# Design review: a nanobody against a DUF547 domain-containing protein

## The starting design

The starting design was a 121-residue nanobody (VHH) that had no reliably predicted position on its target, a DUF547 domain-containing protein from Bacteroidota. All structures and binding outcomes here were computed, not measured.

Target sequence, possibly a single domain: MENLNSLLSLSGKLLLNVKMNLDTKAEELKLKNIDLIQLNNELNTDEAKKTFWINIYNAYYQILANRLKLQRKNIFTQKEIIIAKSHFSLDDIEHGILRNCSLKWGFGYFPNPFCSLLIRNLTVQKIDFRIHFALNCGAKSCPPIAFYTLEKLDKQLDEATYSFILSETTIDMNNKTISTSKLLHWYRGDFGDTKGIKETLKKVLELDITTYKLCFNNYSWETHLENYA

Starting nanobody: QGQLVESGGGLVQPGGSLRLSCADAGDGFGSRILAWYRQAPGKERELVARIYPKQNTVYADFVKGRFTISRDNAKSTLYLQMNSLKPEDTAMYYCARIDPPLPYFRREKYWGQGTRVTVSA

Predicted starting complex, target first:
Amino acid sequence: MENLNSLLSLSGKLLLNVKMNLDTKAEELKLKNIDLIQLNNELNTDEAKKTFWINIYNAYYQILANRLKLQRKNIFTQKEIIIAKSHFSLDDIEHGILRNCSLKWGFGYFPNPFCSLLIRNLTVQKIDFRIHFALNCGAKSCPPIAFYTLEKLDKQLDEATYSFILSETTIDMNNKTISTSKLLHWYRGDFGDTKGIKETLKKVLELDITTYKLCFNNYSWETHLENYA
Amino acid sequence: QGQLVESGGGLVQPGGSLRLSCADAGDGFGSRILAWYRQAPGKERELVARIYPKQNTVYADFVKGRFTISRDNAKSTLYLQMNSLKPEDTAMYYCARIDPPLPYFRREKYWGQGTRVTVSA
Repeated sequence: MENLNSLLSLSGKLLLNVKMNLDTKAEELKLKNIDLIQLNNELNTDEAKKTFWINIYNAYYQILANRLKLQRKNIFTQKEIIIAKSHFSLDDIEHGILRNCSLKWGFGYFPNPFCSLLIRNLTVQKIDFRIHFALNCGAKSCPPIAFYTLEKLDKQLDEATYSFILSETTIDMNNKTISTSKLLHWYRGDFGDTKGIKETLKKVLELDITTYKLCFNNYSWETHLENYA
Repeated sequence: QGQLVESGGGLVQPGGSLRLSCADAGDGFGSRILAWYRQAPGKERELVARIYPKQNTVYADFVKGRFTISRDNAKSTLYLQMNSLKPEDTAMYYCARIDPPLPYFRREKYWGQGTRVTVSA
């Protein structure tokens, strides 16, 4: 395995070591000291960016929660993630990089006008709504953690999407209501609004629920670490 | 991997009952959408019933309460209880494990070989 020439492999190894409760400082040091030019060159497609940054997000959530004992209200905003000598928060990764510089609190509709030049150079060009089913935020109602690879990315994101939606969605045929995860509500714009959400549910469920009333489940923020798929 | 094997078909008189079974030798049974389809001679394959991981069920209009789909995840087995059978129910019955058609992956539907149901006087 090549050390410095395969950032995608490094992201996967970091997450594996986190899962196995192995020491991660060697991988963290490698990430800290990579060249920014190398980072941009190896992560030059949306697919490479999603693969790398999803694995990084999921690994560092566990690291920050366990090693630094960061509380839920601070864990997303603290810039404790050092990659290419730059400091990132989990929010930088999710909303800056994986959501194309979108506002955290905009229901998926609003860009972030204050996104830094660093983040703009690293961000995906198009939001892939499936990333919402791949990012684990340490809460009971969050999607489970998978190990992403570039080769399997599209299949893995589809698996994450339909597994999570199937596990969270209740269909009431008699009352014509459908209830699903609040993740789809919070990021409605990323899913294409109510119409887009229903199209996604229709495709996942193979059921025409266009006329159904869309409802959203209660979301449990109860801490649930190490939720691997 | 994941072979689907149907059983329980046969010859039955109108008004009779049959219970179809579908064993899935593969992994992941409990997390997938499962379905029964049927195909009469000269006709297209049509949905009979579908069951979701949270046990929600969907039935074709022609079922009208006569059939019940169920699953036993511990035994990796899908069932179709068919009551009040009519001659028009005569068909080859197939179980399927269905991957949803998402825009980023091609949909894959995994079929068994089928079991024949014949309803005749």

Residues are numbered sequentially along each chain, not by an antibody scheme. Every swap was made in the binder, on the best design at that point, called the parent sequence.

## The binder's CDR2 and CDR3 loops

As for Y52F/P100W, the nanobody ended up with weaker predicted binding. The swaps removed a hydroxyl from CDR2 and replaced a rigid CDR3 proline with a bulky indole. Neither parent nor variant had a dependable pose, so contacts could not explain the result.

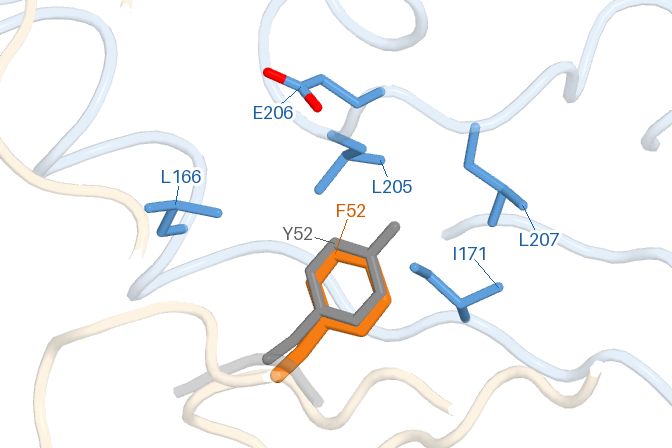
Y52F is shown near target I171 and L205, with the old side chain in gray, the new one in orange and target residues in blue. Each close-up shows one of several predicted models, with close polar atoms joined by dashes; the description keeps to bonds found in a majority of the models.

A single swap, R107H, was made in CDR3, and the computed outcome was essentially no change. Trading a long cation for a mostly neutral ring left the binder's placement unresolved, and the starting sequence remained the parent.

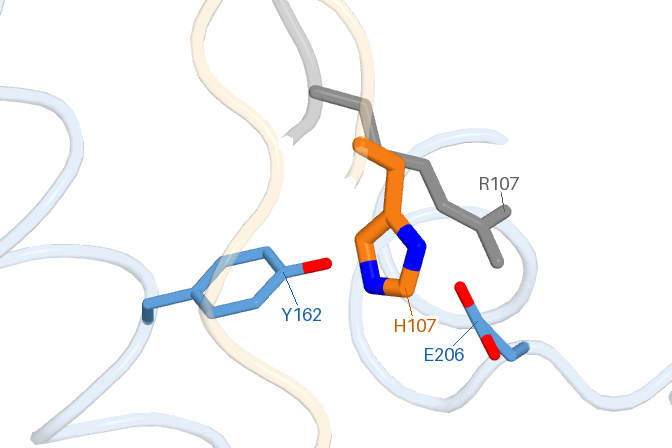
R107H is shown with target Y162 and E206.

The binder was changed by R50W in CDR2, and what followed was a predicted impairment. Either the lost charge or the added bulk could have been responsible, but there was no trustworthy pose to distinguish them. R50 stayed.

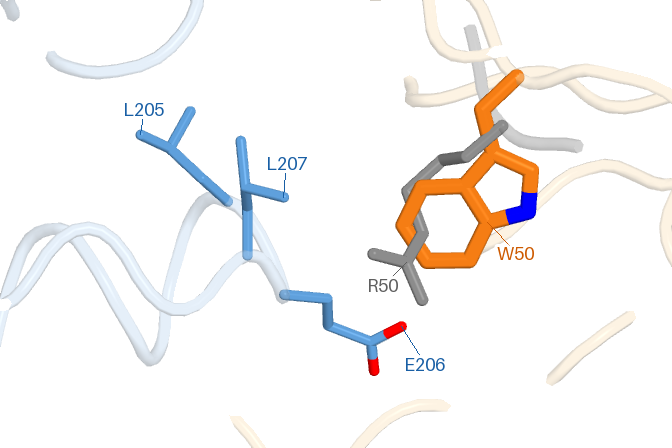
R50W is shown with target L205, E206 and L207.

Carrying P101S/F105Y, the binder was expected to attach less firmly. Serine would loosen the CDR3 backbone, while tyrosine added a hydroxyl to a nonpolar ring. The placement was still too uncertain to interpret, and both swaps were dropped.

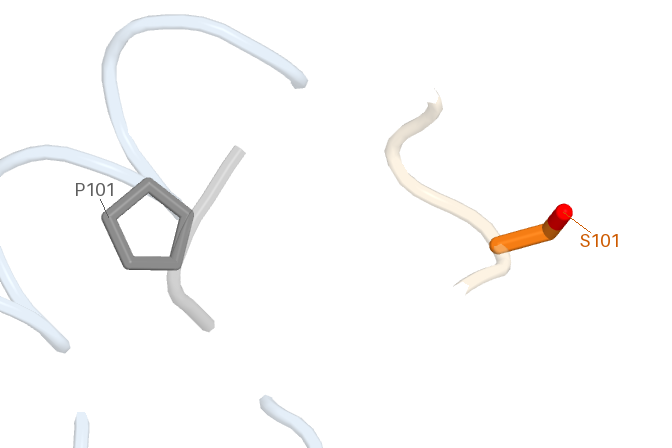
P101S is shown with the old binder laid onto the new pose and no target residue close enough to draw.

The predicted binding call for P100L/P101E was a gain. With these CDR3 prolines replaced, the nanobody took up a well-defined position. Its L100 lay against D158, E159 and Y162 on a target helix, while its E101 made no lasting contact.

Leucine plausibly suited the tyrosine ring and the carbon portions of the acidic side chains, and removing adjacent prolines may have let the loop reshape. The contributions of the swaps were not separated, and both entered the parent sequence.

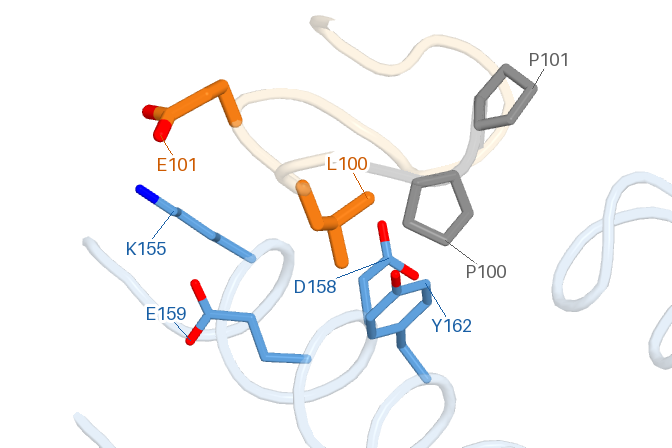
P100L/P101E is shown near target D158, E159 and Y162, with the old binder laid onto the new pose.

## The target's I171 strand and D158 helix

With N56S/L102S, modelled binding improved. In CDR2, N56 had rested against target T170 and I171 and hydrogen-bonded to the I171 backbone. The smaller S56 kept the bond and the packing at I171 but gave up T170.

In CDR3, L102 had lacked a consistent partner, whereas S102 touched target K155 and hydrogen-bonded to target D158. A small hydroxyl donor suits a carboxylate, making that bond a plausible contributor, although neither swap was tested alone. Both were carried forward.

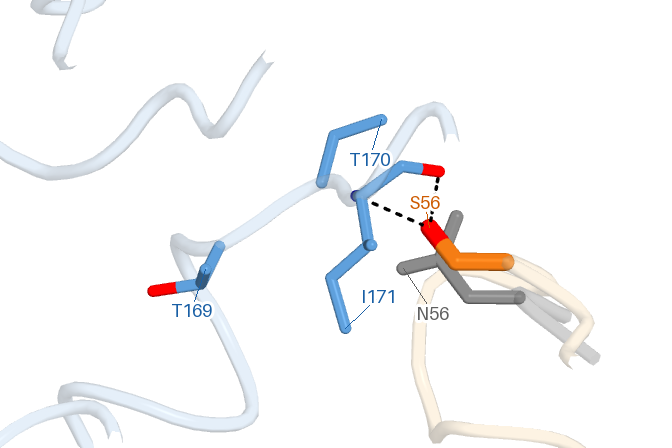
N56S is shown beside target T169, T170 and I171.

As for V58F/L100Y/R107W, the binder ended up binding far worse in the prediction. F58 in CDR2 met target M173 and L207, as valine had. Y100 stayed against target D158 and Y162 and added a hydrogen bond to D158, but lost E159.

Binder R107 had leaned on target Y162 and E206 and bonded to the V204 backbone. W107 left Y162, lay against V204 and E206, and bonded to the K203 backbone instead. The backbone hydrogen bond from binder Y104 to target D158 also disappeared. The added rings may have crowded the interface and shifted CDR3, though no single swap could be blamed. None was kept.

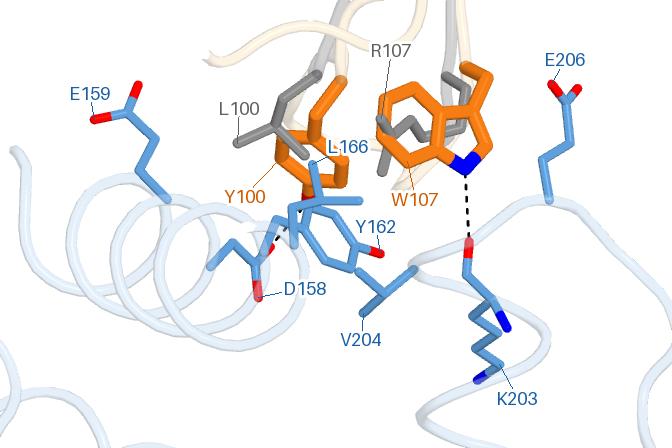
R107W and L100Y are shown with target D158, E159, Y162, K203, V204 and E206.

## The target surface around K203 and L205

The swaps Y52V/F105Y were made next, and the predicted outcome was a steep decline. In the parent, Y52 of CDR2 had bridged target I171 and L205 and hydrogen-bonded to the L205 backbone. F105 of CDR3 had sat against target D158, T161 and K203.

The variant could no longer be placed reliably and was discarded. Valine lacks tyrosine's reach and hydroxyl, and a hydroxyl at binder position 105 may have been costly to bury, so either swap could have contributed.

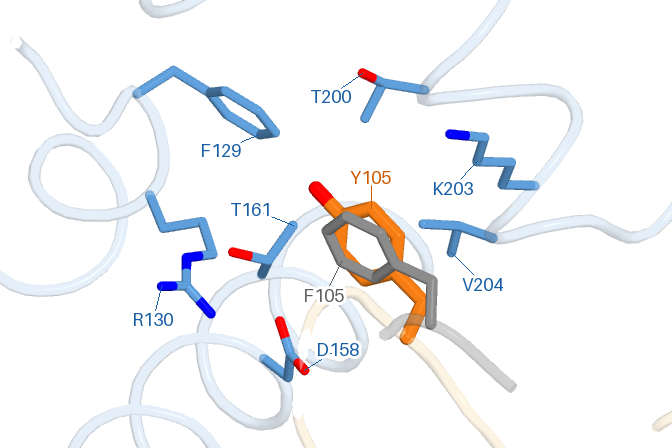
F105Y is shown among target F129, D158, T161, K203 and V204.

The binder was changed by Y52V/V58K, and a severe impairment in computed binding followed. The pose again became uncertain. Besides removing the ring that had spanned target I171 and L205, this variant put a charge where valine had met the hydrophobic target residues M173 and L207.

Sharing Y52V with the previous variant suggested that the tyrosine mattered, but the accompanying swaps left that unproven. The parent was unchanged.

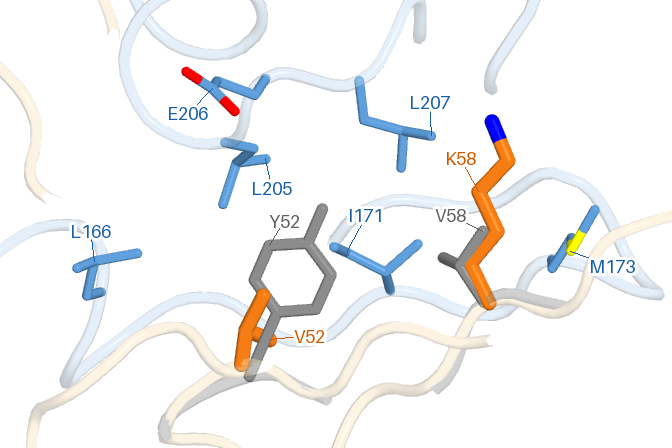
Y52V/V58K is shown near target I171, M173, L205 and L207, with the variant laid onto the earlier design's pose.

Carrying P53F/F105E, the nanobody was predicted to hold the target less firmly. In CDR2, F53 kept proline's contact with target L166 and also reached S167. E105 left the site that phenylalanine had occupied and formed a salt bridge with target K155.

Elsewhere, binder R50 gained a hydrogen bond to the target L205 backbone. Binder P103 moved onto target D158 and Y162, while L100 lost its hold on that helix. The new contacts apparently did not repay the cost of rearranging CDR3, and the variant was set aside.

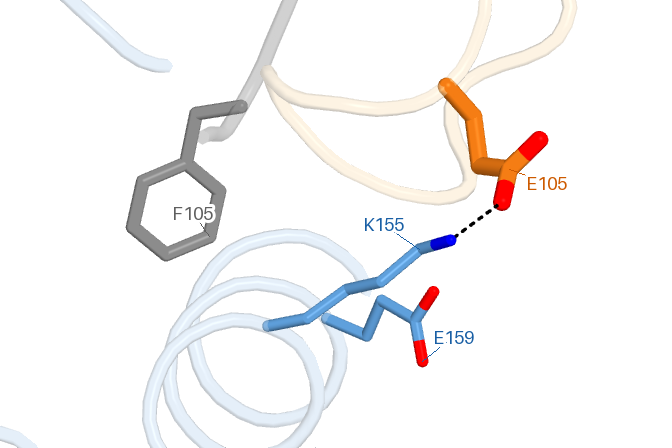
F105E is shown with target K155 and E159, with the old binder laid onto the new pose.

## The rim and centre of the interface

With R106K, predicted binding held about steady. Neither residue at this CDR3 position engaged the target consistently, and the positive charge was preserved, which probably explained the lack of effect. The parent kept R106.

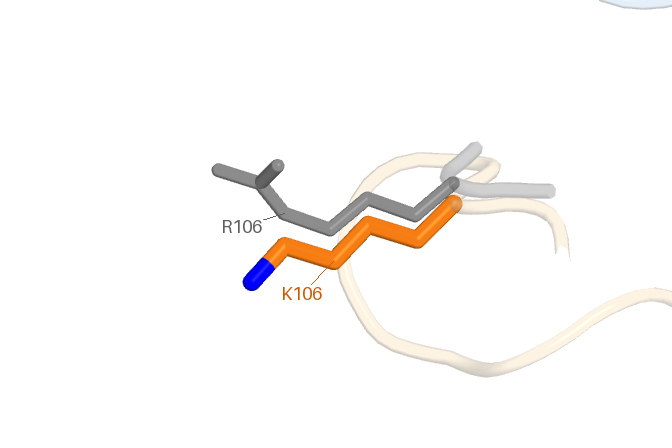
R106K is shown with no target residue near enough to draw.

The computed call for S56D/L100F was a large loss. D56 retained serine's packing and backbone bond at target I171 and added contact with T170. F100 met the same target residues as leucine had, D158, E159 and Y162, while binder K54 lost contact with target E168.

These modest changes did not explain so large a drop. An extra carboxylate may have been unwelcome on an acidic surface, or a rigid ring may have fitted less well than leucine. Neither swap was retained.

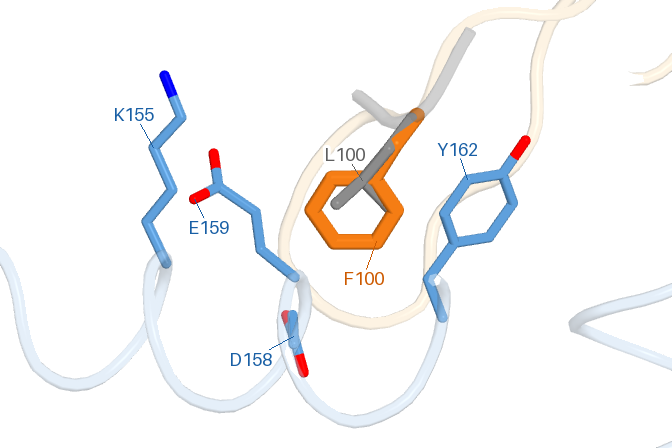
L100F is shown with target K155, D158, E159 and Y162.

## The target loop at E206

The pair R50G/R106K was introduced, and the modelled outcome was a decline. Binder R50 had formed a salt bridge with target E206 and a hydrogen bond to its backbone. Glycine offered neither, and position 106 still had no regular partner.

Because R106K alone had been roughly neutral on the same parent, R50G was the likely cause, presumably through those lost interactions. The parent stood.

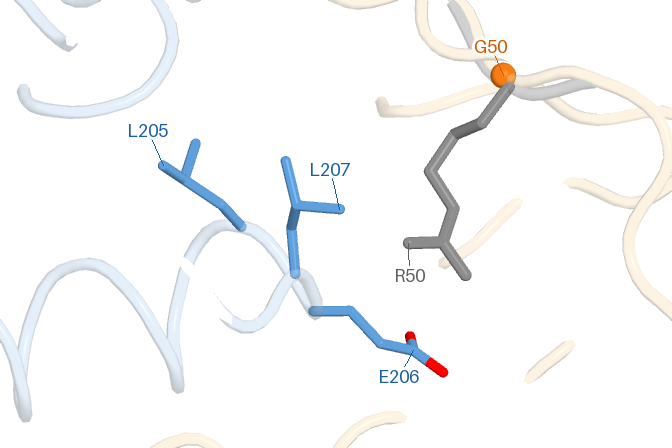
R50G is shown beside target L205, E206 and L207.

The binder was changed by R107Q alone, and what followed was enhanced predicted binding. Glutamine preserved arginine's contacts with target Y162 and E206 and its hydrogen bond to the V204 backbone, and it also bonded to the K203 backbone. Binder S102 no longer touched target K155.

The shorter, neutral amide seemed well placed for backbone carbonyls near the end of the target helix. Geometry probably mattered more than removing the charge, since histidine had made little difference, albeit before the binder had a defined pose. Q107 joined the parent sequence.

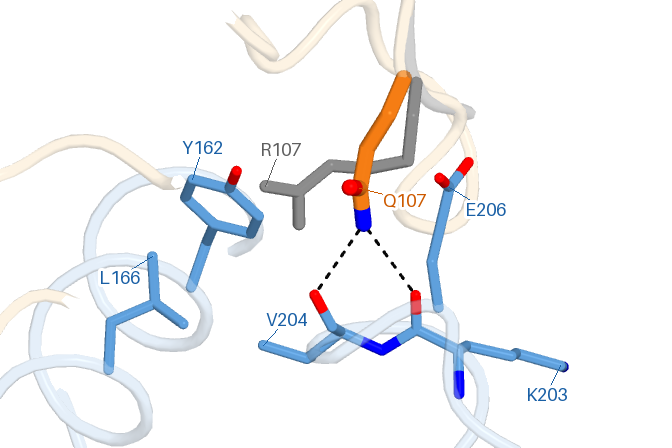
R107Q is shown with target Y162, K203, V204 and E206.

## CDR1 and the flanks of CDR3

Carrying S31R/I98T/Y104R, the binder was expected to attach more firmly. R31 in CDR1 only grazed target L166, as serine had. T98 in CDR3 kept isoleucine's glancing contact with target Y162 and also brushed E206.

R104 preserved the backbone hydrogen bond to target D158 and came to lie against target R130. Arginines can stack, but their like charges also repel, so the contacts gave no clear explanation for the gain. All three swaps were kept, with none singled out.

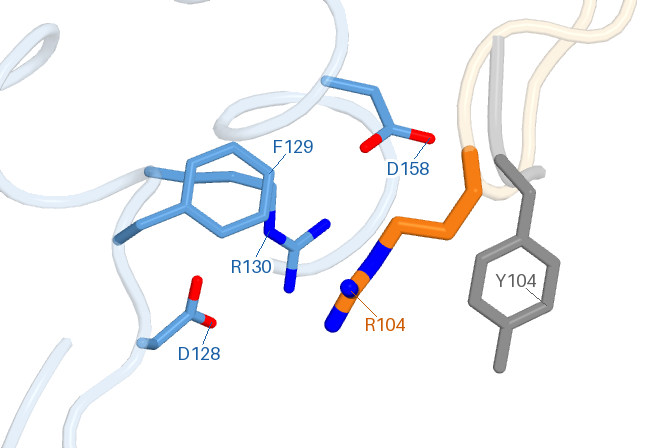
Y104R is shown with target D128, F129, R130 and D158.

## The whole interface

The best design combined S31R/N56S/I98T/P100L/P101E/L102S/Y104R/R107Q. It was predicted to bind far better than the start, with a confidently modelled interface.

Final nanobody: QGQLVESGGGLVQPGGSLRLSCADAGDGFGRRILAWYRQAPGKERELVARIYPKQSTVYADFVKGRFTISRDNAKSTLYLQMNSLKPEDTAMYYCARTDLESPRFRQEKYWGQGTRVTVSA

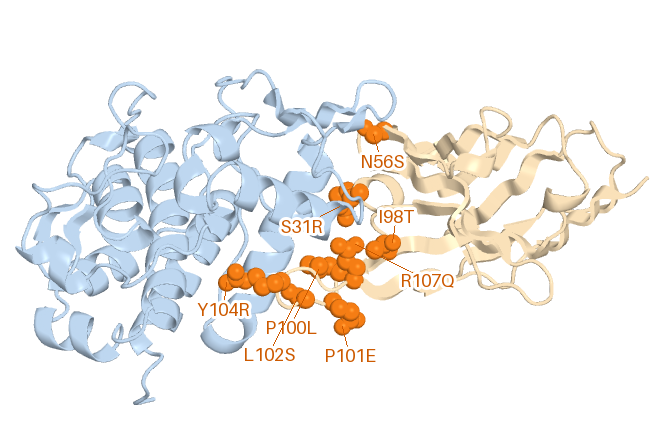
The final complex is shown with the target in pale blue, the binder in pale orange and the side chains that differ from the start as orange spheres.

In CDR3, the predictions favored an aliphatic leucine at 100 against target D158, E159 and Y162, and a small hydrogen-bond donor at 102 for D158. They favored a nonpolar phenyl ring at 105, lodged among target F129, D158, T161, K203 and V204. An amide at 107, facing the target K203 and V204 backbone, was the only gain traced to a single swap.

In CDR2, they favored arginine at 50 beside target E206, which formed a salt bridge with binder K109 in the final model. They also favored tyrosine at 52 across target I171 and L205, a small neutral polar residue at 56 for the I171 backbone, and a compact hydrophobe at 58 for M173 and L207. Binder I33, P53 and K54 covered the target stretch from L166 to E168.

The predictions argued against replacing binder R50 with glycine or tryptophan. On the less certain evidence of combined swaps, they also disfavored aromatics at 100, replacing Y52 or F105, an acid at 56, a positive charge at 58, and large rings at 53, 58 or 107.